The target is the fructose-specific EIIABC component of a bacterial PTS sugar transport system, possibly only one domain of it.

Target sequence: METPKLCDLVDAGLIKDLDSVTKSEALDEMIELICQSERIVDRAAFREAVLARERLMSTGIGLSVAVPHVKISAVSDYVVAIGRSRSGIEFDSLDSQPVRLIFMVGASDRQAGAFVKLLARIVTLIKNGTTRLALLEADDPEGIRDALLAAESAEERAAEARAKVDSTRSGRSRFGKKSR

Starting binder, 74 residues: SDEEAIEALEEGFEDFPDVLRYFRSNPTPQHRRLFRQLEEAARSGTPEGRARVARLKEELQAQAVMGSVLEEDQ

Co-folded model of the target and the binder:
């Protein structure tokens, strides 16, 4: 199953500038935002799962980014919400920096392989400092969406270029490990 | 037995071939406990055990993905 692209998941209606300054406020504000999606079919169950996951280990992963994520039956299909705080939220991040970008990710419990691939796609994009700056400098939610999609498109082209270079050098296997 | 459990789990990590290498390079008590829970669930032979294996595999994969953010910036 192909990993869903952010361009297909990210809707400007699920992007906002956050009013929150604390972790618990930010999580509740993000939960309120993402639950506007029809894909969250049980808000109370979703909220409980998000808070339980966050208590296990902070999803503030560094570089001023947090990725709260859950995979539960209360979600019918992949959904992503994005929150921005230019001033920063105290999120108990692994690098102790305030969080300025939150990507909340929900998935159905039937989507095991693609879920982790979606998280990896987000991480790949936000590791790029130019991408993080563009997200923080965007004027509004649509600007945030546009910057993220441009970053995704650029990463796809870069990945294709790397694969092409690898395939034209001698000694390289043409076979992926498994397809399909 | 631990090696057999790890080999059985490798099938679930094919899309992230370095996940097991990451955890072997970054052993924590929490990670070791999760691997033991995976081993116990896999050996149970029950539908509940298999569901638990799937959930624990995903958490390990997610933790490996998230942990890579700081490692590559060093």

Every structure and every change in binding described here is computed, not measured.

Round 1 makes three neighbouring swaps in a binder loop: E14N, D15E and F16Y. Scoring of the trio against the target places it about level with the parent sequence, as predicted binding goes. The starting binder has no reliably modelled placement on the target, so what Glu14, Asp15 and Phe16 do there beforehand cannot be said. Afterwards Asn14, Glu15 and Tyr16 all lack a lasting contact with the target. One swap removes a negative charge, one keeps it on a longer side chain, and one adds a hydroxyl to an aromatic ring. If this loop sits away from the target, as the new model suggests, such changes have little to act on. The parent sequence stays as it is.

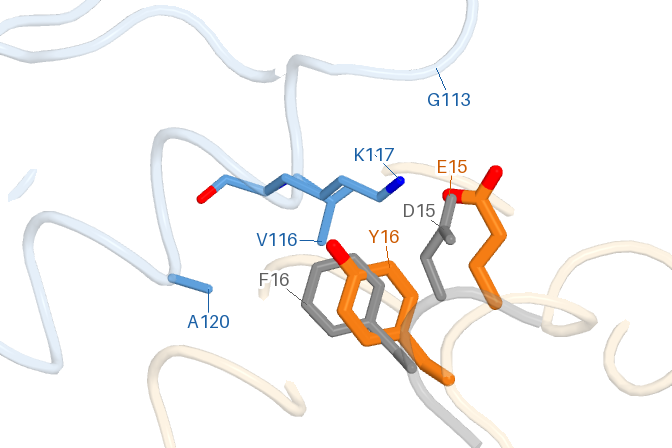
Close-up of F16Y and D15E, with the old side chains in gray, the new ones in orange and the target's residues, including Val116 and Ala120, in blue. The close-ups each come from a single predicted structure, whose polar contacts are dashed; the text goes by what most predictions agree on, which may be fewer bonds.

Round 2 moves to the binder's fourth helix with V69I and E71R. Under this pair, interaction with the target is predicted to be favoured over the parent sequence. Val69 has no dependable earlier contacts to compare with, but Ile69 now rests against the target's Ala120, Val123 and Lys127. Isoleucine is a slightly larger greasy side chain than valine, and probably covers more of this largely nonpolar patch. Arg71 makes no lasting contact with the target, so its part is unclear, and the two swaps are not tested apart. Both carry forward into the new parent sequence.

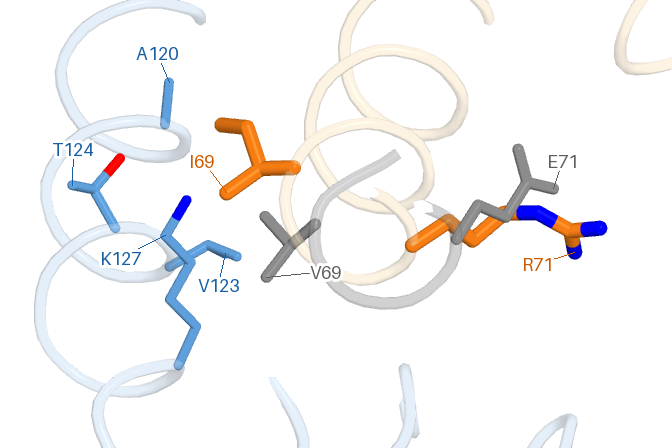
Close-up of V69I and E71R, with the old binder laid onto the new pose and the target's Ala120, Val123, Thr124 and Lys127 drawn.

Round 3 tries L34M on the third helix together with Q63V and I69W on the fourth. The entry for this set lists its predicted effect on binding as unfavorable relative to the parent sequence. In the parent, the binder's Leu34 lies against the target's Leu56, Gln63 hydrogen-bonds to Arg53 and touches Met57, and Ile69 covers Ala120, Val123 and Lys127. With the swaps in, the model no longer gives a trustworthy placement, so no new contacts can be read. Valine cannot replace the hydrogen bond of Gln63, which may be part of the loss, though three changes arrive at once. None is kept.

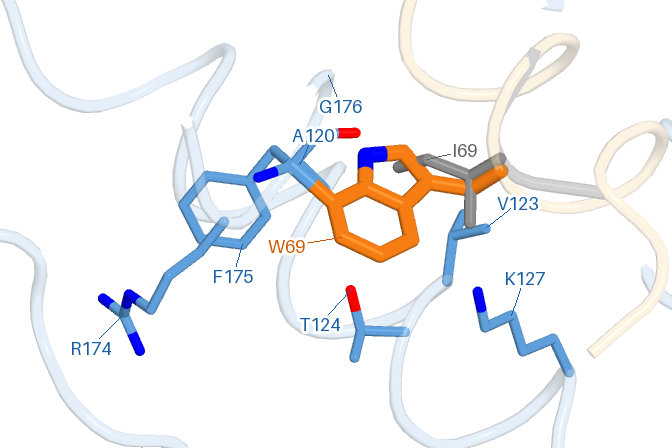
Close-up of I69W beside target residues that include Ala120, Val123, Thr124 and Lys127.

Round 4 combines L56V and M66V on the fourth helix with D73E in the loop after it. Scoring of the three against the target places them below the parent sequence in predicted binding. Before the change, the binder's Leu56 meets the target's own Leu56, Met66 reaches Val67, Leu119 and Val123, and Asp73 forms a salt bridge with Lys127. Afterwards the pose is too uncertain to show what replaces them. Two of the swaps shorten greasy side chains, which could leave the target's nonpolar surface less well covered. D73E keeps its charge, and its own effect stays hidden. The parent sequence is unchanged.

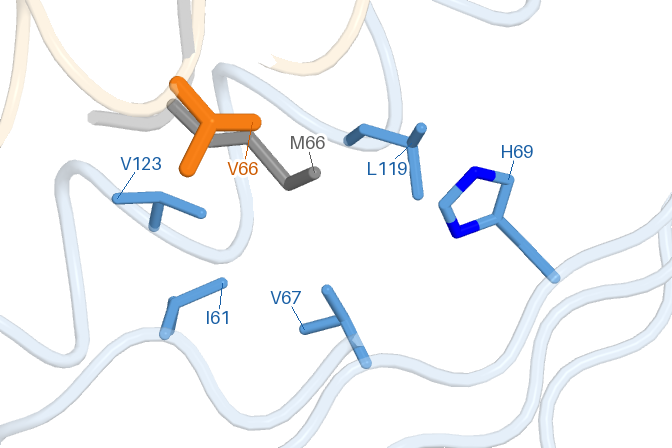
Close-up of M66V near the target's Ile61, Val67, His69, Leu119 and Val123.

Round 5 makes a single swap, D73S. Under the D73S variant, interaction with the target is expected to be roughly unaffected. Asp73 pairs its negative charge with the target's Lys127 in the parent sequence; Ser73, uncharged and smaller, has no lasting contact there. Because nothing else changes, this is a clean reading: the salt bridge appears to add little to predicted binding. A likely reason is that a charge pair at the edge of an interface also has water to satisfy it. The swap is not carried forward.

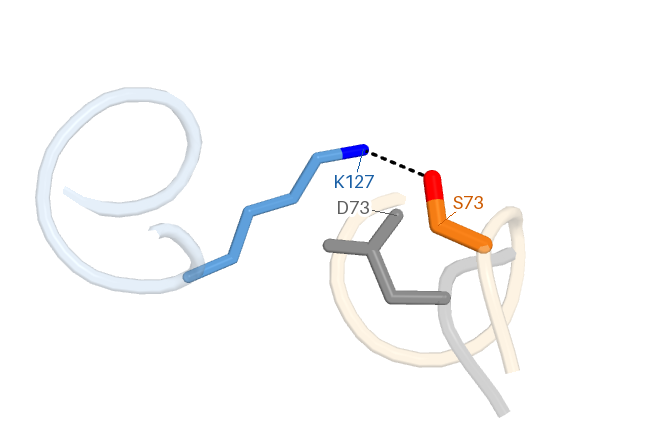
Close-up of D73S beside the target's Lys127.

Round 6 brings Q37N on the third helix, with E58R and M66W on the fourth. The entry for this combination lists its predicted effect on binding as strongly unfavorable against the parent sequence. Gln37 only grazes the target's Leu56, while Glu58 holds a salt bridge with Lys71 and Met66 covers Val67, Leu119 and Val123. The variant has no dependable pose. Arginine at 58 would put a positive charge where the parent offers a negative one to Lys71, so repulsion is a plausible contributor. The share owed to Trp66 or Asn37 cannot be separated. The parent sequence stands.

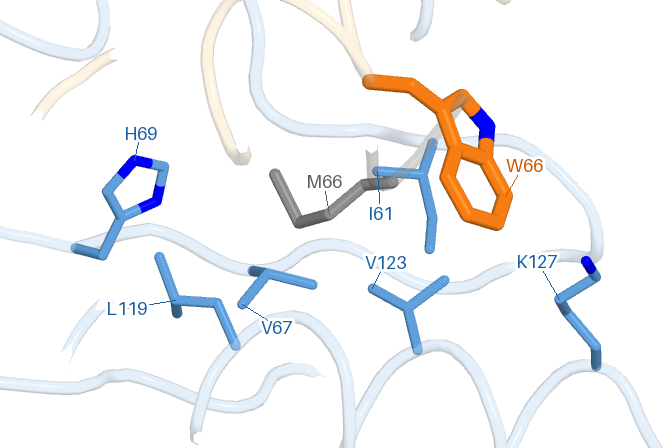
Close-up of M66W near target residues that include Val67, Leu119, Val123 and Lys127.

Round 7 swaps Q37R, M66E and I69Y. Scoring of this set against the target places it far below the parent sequence in predicted binding. Two of the three positions, Met66 and Ile69, cover the nonpolar stretch around the target's Leu119, Ala120 and Val123; Gln37 is only at the fringe, by Leu56. The placement becomes unreliable once they change. Glutamate at 66 would set a charge against greasy neighbours, which is probably costly, but the other two swaps may contribute as well. Nothing is carried forward.

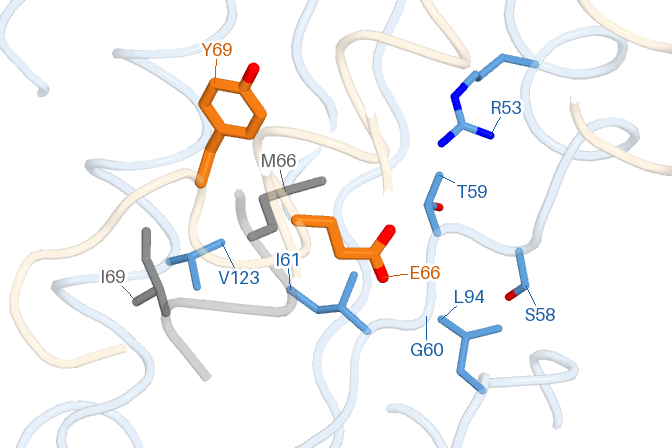
Close-up of I69Y and M66E, with the variant laid onto the earlier design's pose and target residues including Arg53, Ile61, Leu94 and Val123 drawn.

Round 8 revisits the same face with Q37I, E58D and M66L. Under this variant, interaction with the target is predicted to be disfavoured compared with the parent sequence. These are milder changes: Asp58 keeps the negative charge that Glu58 offers Lys71, and Leu66 stays nonpolar like the methionine that covers Val67, Leu119 and Val123. Even so, no dependable pose results. Aspartate is shorter than glutamate and may fall short of Lys71, but the contacts cannot settle which swap matters. The parent sequence remains.

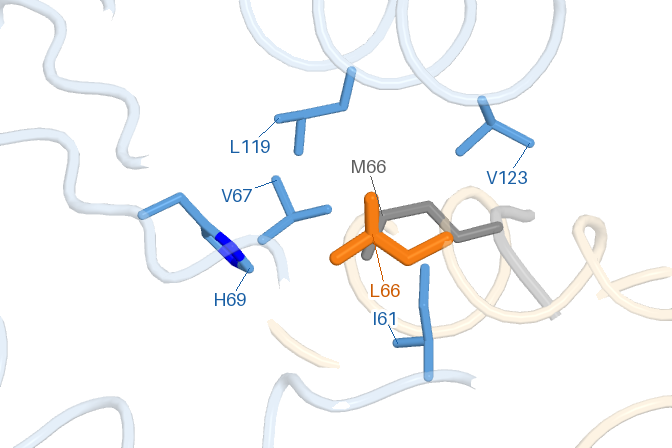
Close-up of M66L near the target's Ile61, Val67, His69, Leu119 and Val123.

Round 9 tests E58L, I69Y and D73Y together. The entry for the trio lists its predicted effect on binding as unfavorable relative to the parent sequence. The parent's Glu58 and Asp73 form salt bridges with Lys71 and Lys127, and its Ile69 lies over Ala120, Val123 and Lys127. The model offers no trustworthy view of the replacements. Leucine at 58 cannot pair with Lys71, a possible part of the decline. Tyr69 is bulkier and more polar than isoleucine, but it is again tested only in company. None of the three is kept.

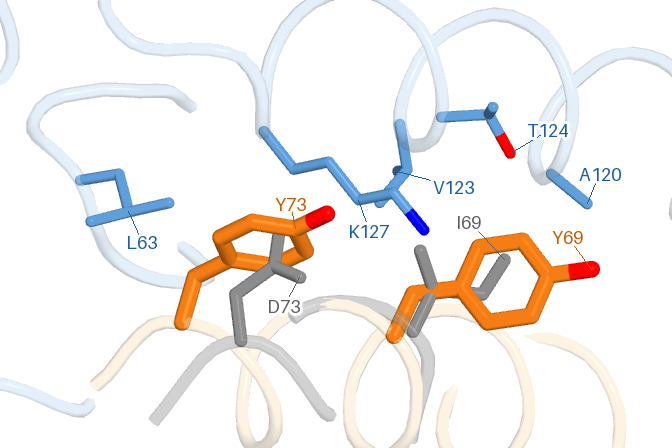
Close-up of I69Y and D73Y beside target residues that include Ala120, Val123, Thr124 and Lys127.

Round 10 pairs H31N on the third helix with Q63T and M66L on the fourth. Scoring of the set against the target places it well below the parent sequence in predicted binding. His31 and Gln63 both lie against the target's Met57, Gln63 also hydrogen-bonds to Arg53, and Met66 covers Val67, Leu119 and Val123. After the swaps the pose cannot be relied on. Threonine is shorter than glutamine and may not reach Arg53, yet the blame cannot be divided among the three. The parent sequence stays.

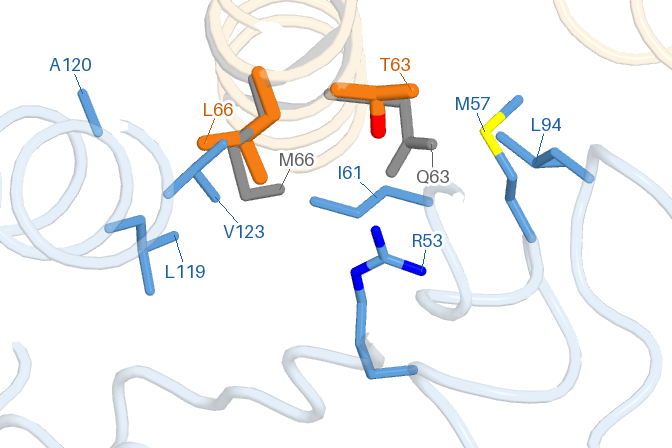
Close-up of M66L and Q63T near target residues that include Arg53, Met57, Leu119 and Val123.

Round 11 changes one residue, Q37L, on the third helix. Under the Q37L variant, interaction with the target is predicted to be strongly favoured over the parent sequence. The local contact hardly differs: Leu37, like Gln37, just brushes the target's Leu56. Elsewhere, the side chain of the binder's Arg33 gains a hydrogen bond to the backbone of Leu56, while Met66 lets go of Val67 and Leu70 lets go of Lys127. Trading a polar side chain for a greasy one beside a leucine is sensible, but these modest shifts do not explain so large a gain. The credit does belong to this swap alone, and Leu37 joins the parent sequence.

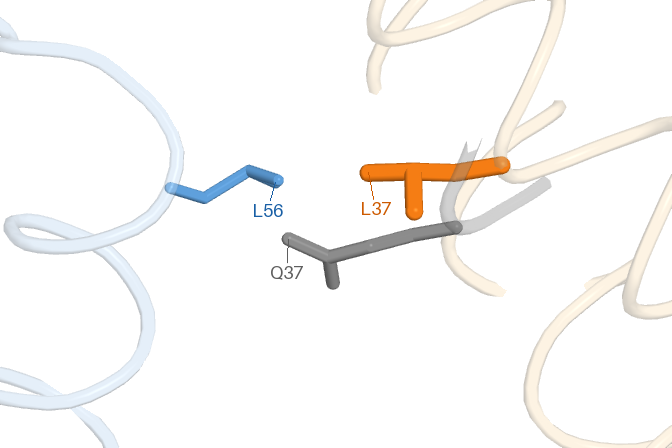
Close-up of Q37L beside the target's Leu56.

Round 12 introduces A62I, M66F and S68M along the fourth helix. The entry for the three lists their predicted effect on binding as favorable compared with the parent sequence. Ala62 barely reaches Val116 and Leu119, whereas Ile62 lies firmly against His69, Phe115, Val116 and Leu119. Phe66 keeps Met66's contacts with Leu119 and Val123 and adds Ile61. Position 68 has no lasting target contact before or after. More greasy surface against a greasy patch is the likely benefit, though the swaps are not tested singly. All three are carried forward.

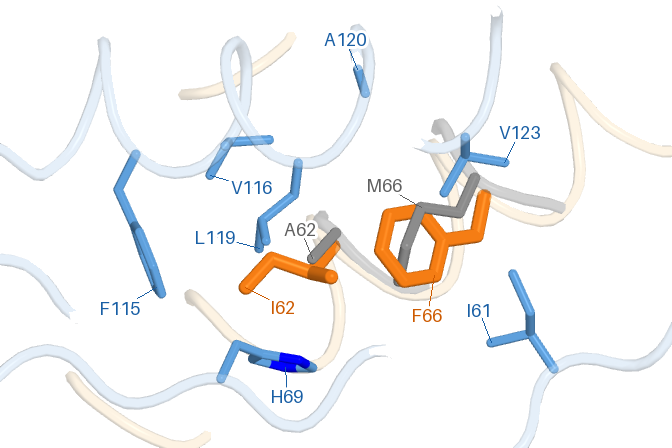
Close-up of M66F and A62I near target residues that include Ile61, Phe115, Val116, Leu119 and Val123.

Round 13 tries L9K on the first helix with E58P on the fourth. Scoring of the pair against the target places it far below the parent sequence in predicted binding. Leu9 has no lasting target contact, and neither does Lys9. Glu58 loses its salt bridge with Lys71, and Pro58 makes no steady contact in its place. Proline also tends to disrupt a helix, so harm to the binder's own shape is a reasonable suspicion. L9K could matter too. Both are dropped.

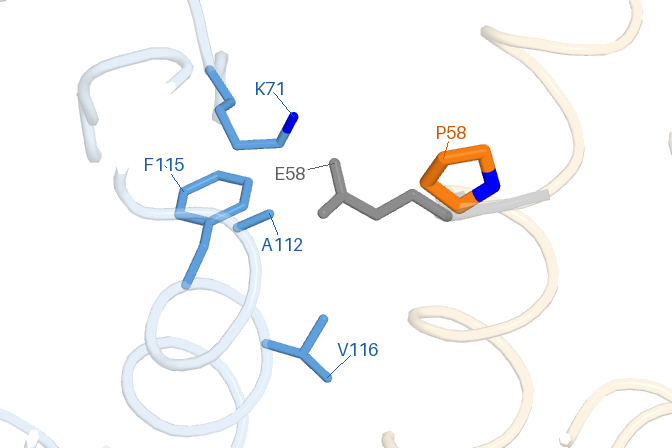
Close-up of E58P near the target's Lys71, Ala112, Phe115 and Val116.

Round 14 is a single swap, E72A, near the end of the fourth helix. Under the E72A variant, interaction with the target is expected to be about unchanged. Glu72 forms a salt bridge with the target's Lys127; Ala72, small and uncharged, only grazes that lysine. As the only change, it suggests that this charge pair, too, counts for little in the prediction. The parent sequence keeps Glu72.

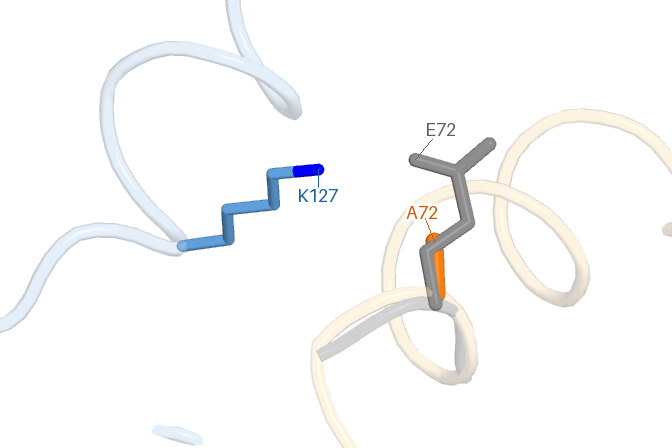
Close-up of E72A beside the target's Lys127.

Round 15 alters E7R and G12Q on the first helix and F16K in the loop beyond. The entry for this set lists its predicted effect on binding as favorable relative to the parent sequence. None of the three positions has a lasting target contact, either before or after, so the contacts do not explain the gain. The swaps add positive charge and polarity away from the interface; whether that helps the binder's own fold is an open question. All three are kept together.

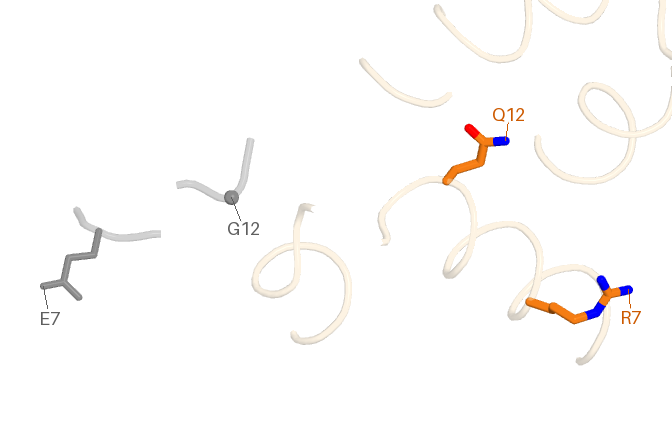
Close-up of E7R and G12Q, with the old binder laid onto the new pose and no target residue close enough to be drawn.

The round 15 design is the best overall, and its predicted binding is far better than that of the starting binder. It carries V69I, E71R, Q37L, A62I, M66F, S68M, E7R, G12Q and F16K.

Final binder: SDEEAIRALEEQFEDKPDVLRYFRSNPTPQHRRLFRLLEEAARSGTPEGRARVARLKEELQIQAVFGMILREDQ

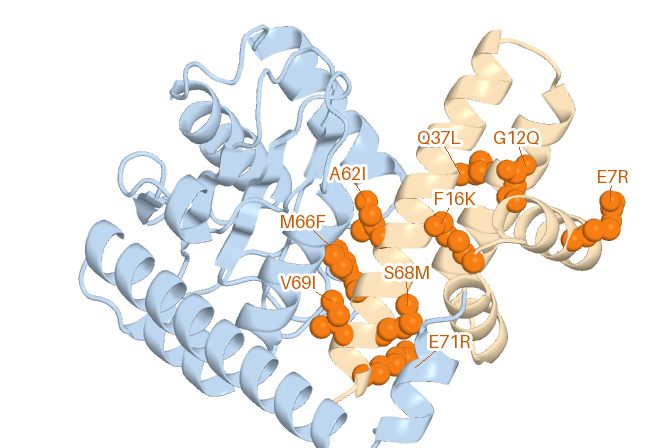
The whole final complex, with the target in pale blue, the binder in pale orange and the side chains that differ from the start as orange spheres.

What the predictions favor is a greasy fourth helix laid along the target's nonpolar patch. Binder positions 62, 66, 69 and 70 carry its centre, meeting Ile61, Phe115, Val116, Leu119, Ala120 and Val123. Isoleucine at 62 and 69 and phenylalanine at 66 belong to the improved designs, though each arrived in company. At 66, valine, leucine, tryptophan and glutamate all appear in losing sets, so greasiness alone is no guarantee. At 69, tryptophan and tyrosine do too, which makes large aromatics a doubtful choice there.

Around the target's Leu56, the binder's Leu34 and Leu56 supply nonpolar contact and Arg33 a hydrogen bond. Leucine at 37 is the one clearly isolated gain, even though its contact is faint.

Charge matters unevenly. Glu58 faces Lys71, and every set that replaces it, even with aspartate, is predicted to do worse; keeping it is prudent, if unproven. Glu59 pairs with Arg53 in the final model and is never varied. By contrast, the salt bridges to Lys127 from 72 and 73 can each be lost singly at little predicted cost. Gln63 is also best left alone, since both sets that change it fall. The swaps far from the target in round 15 are a reminder that contacts do not account for everything.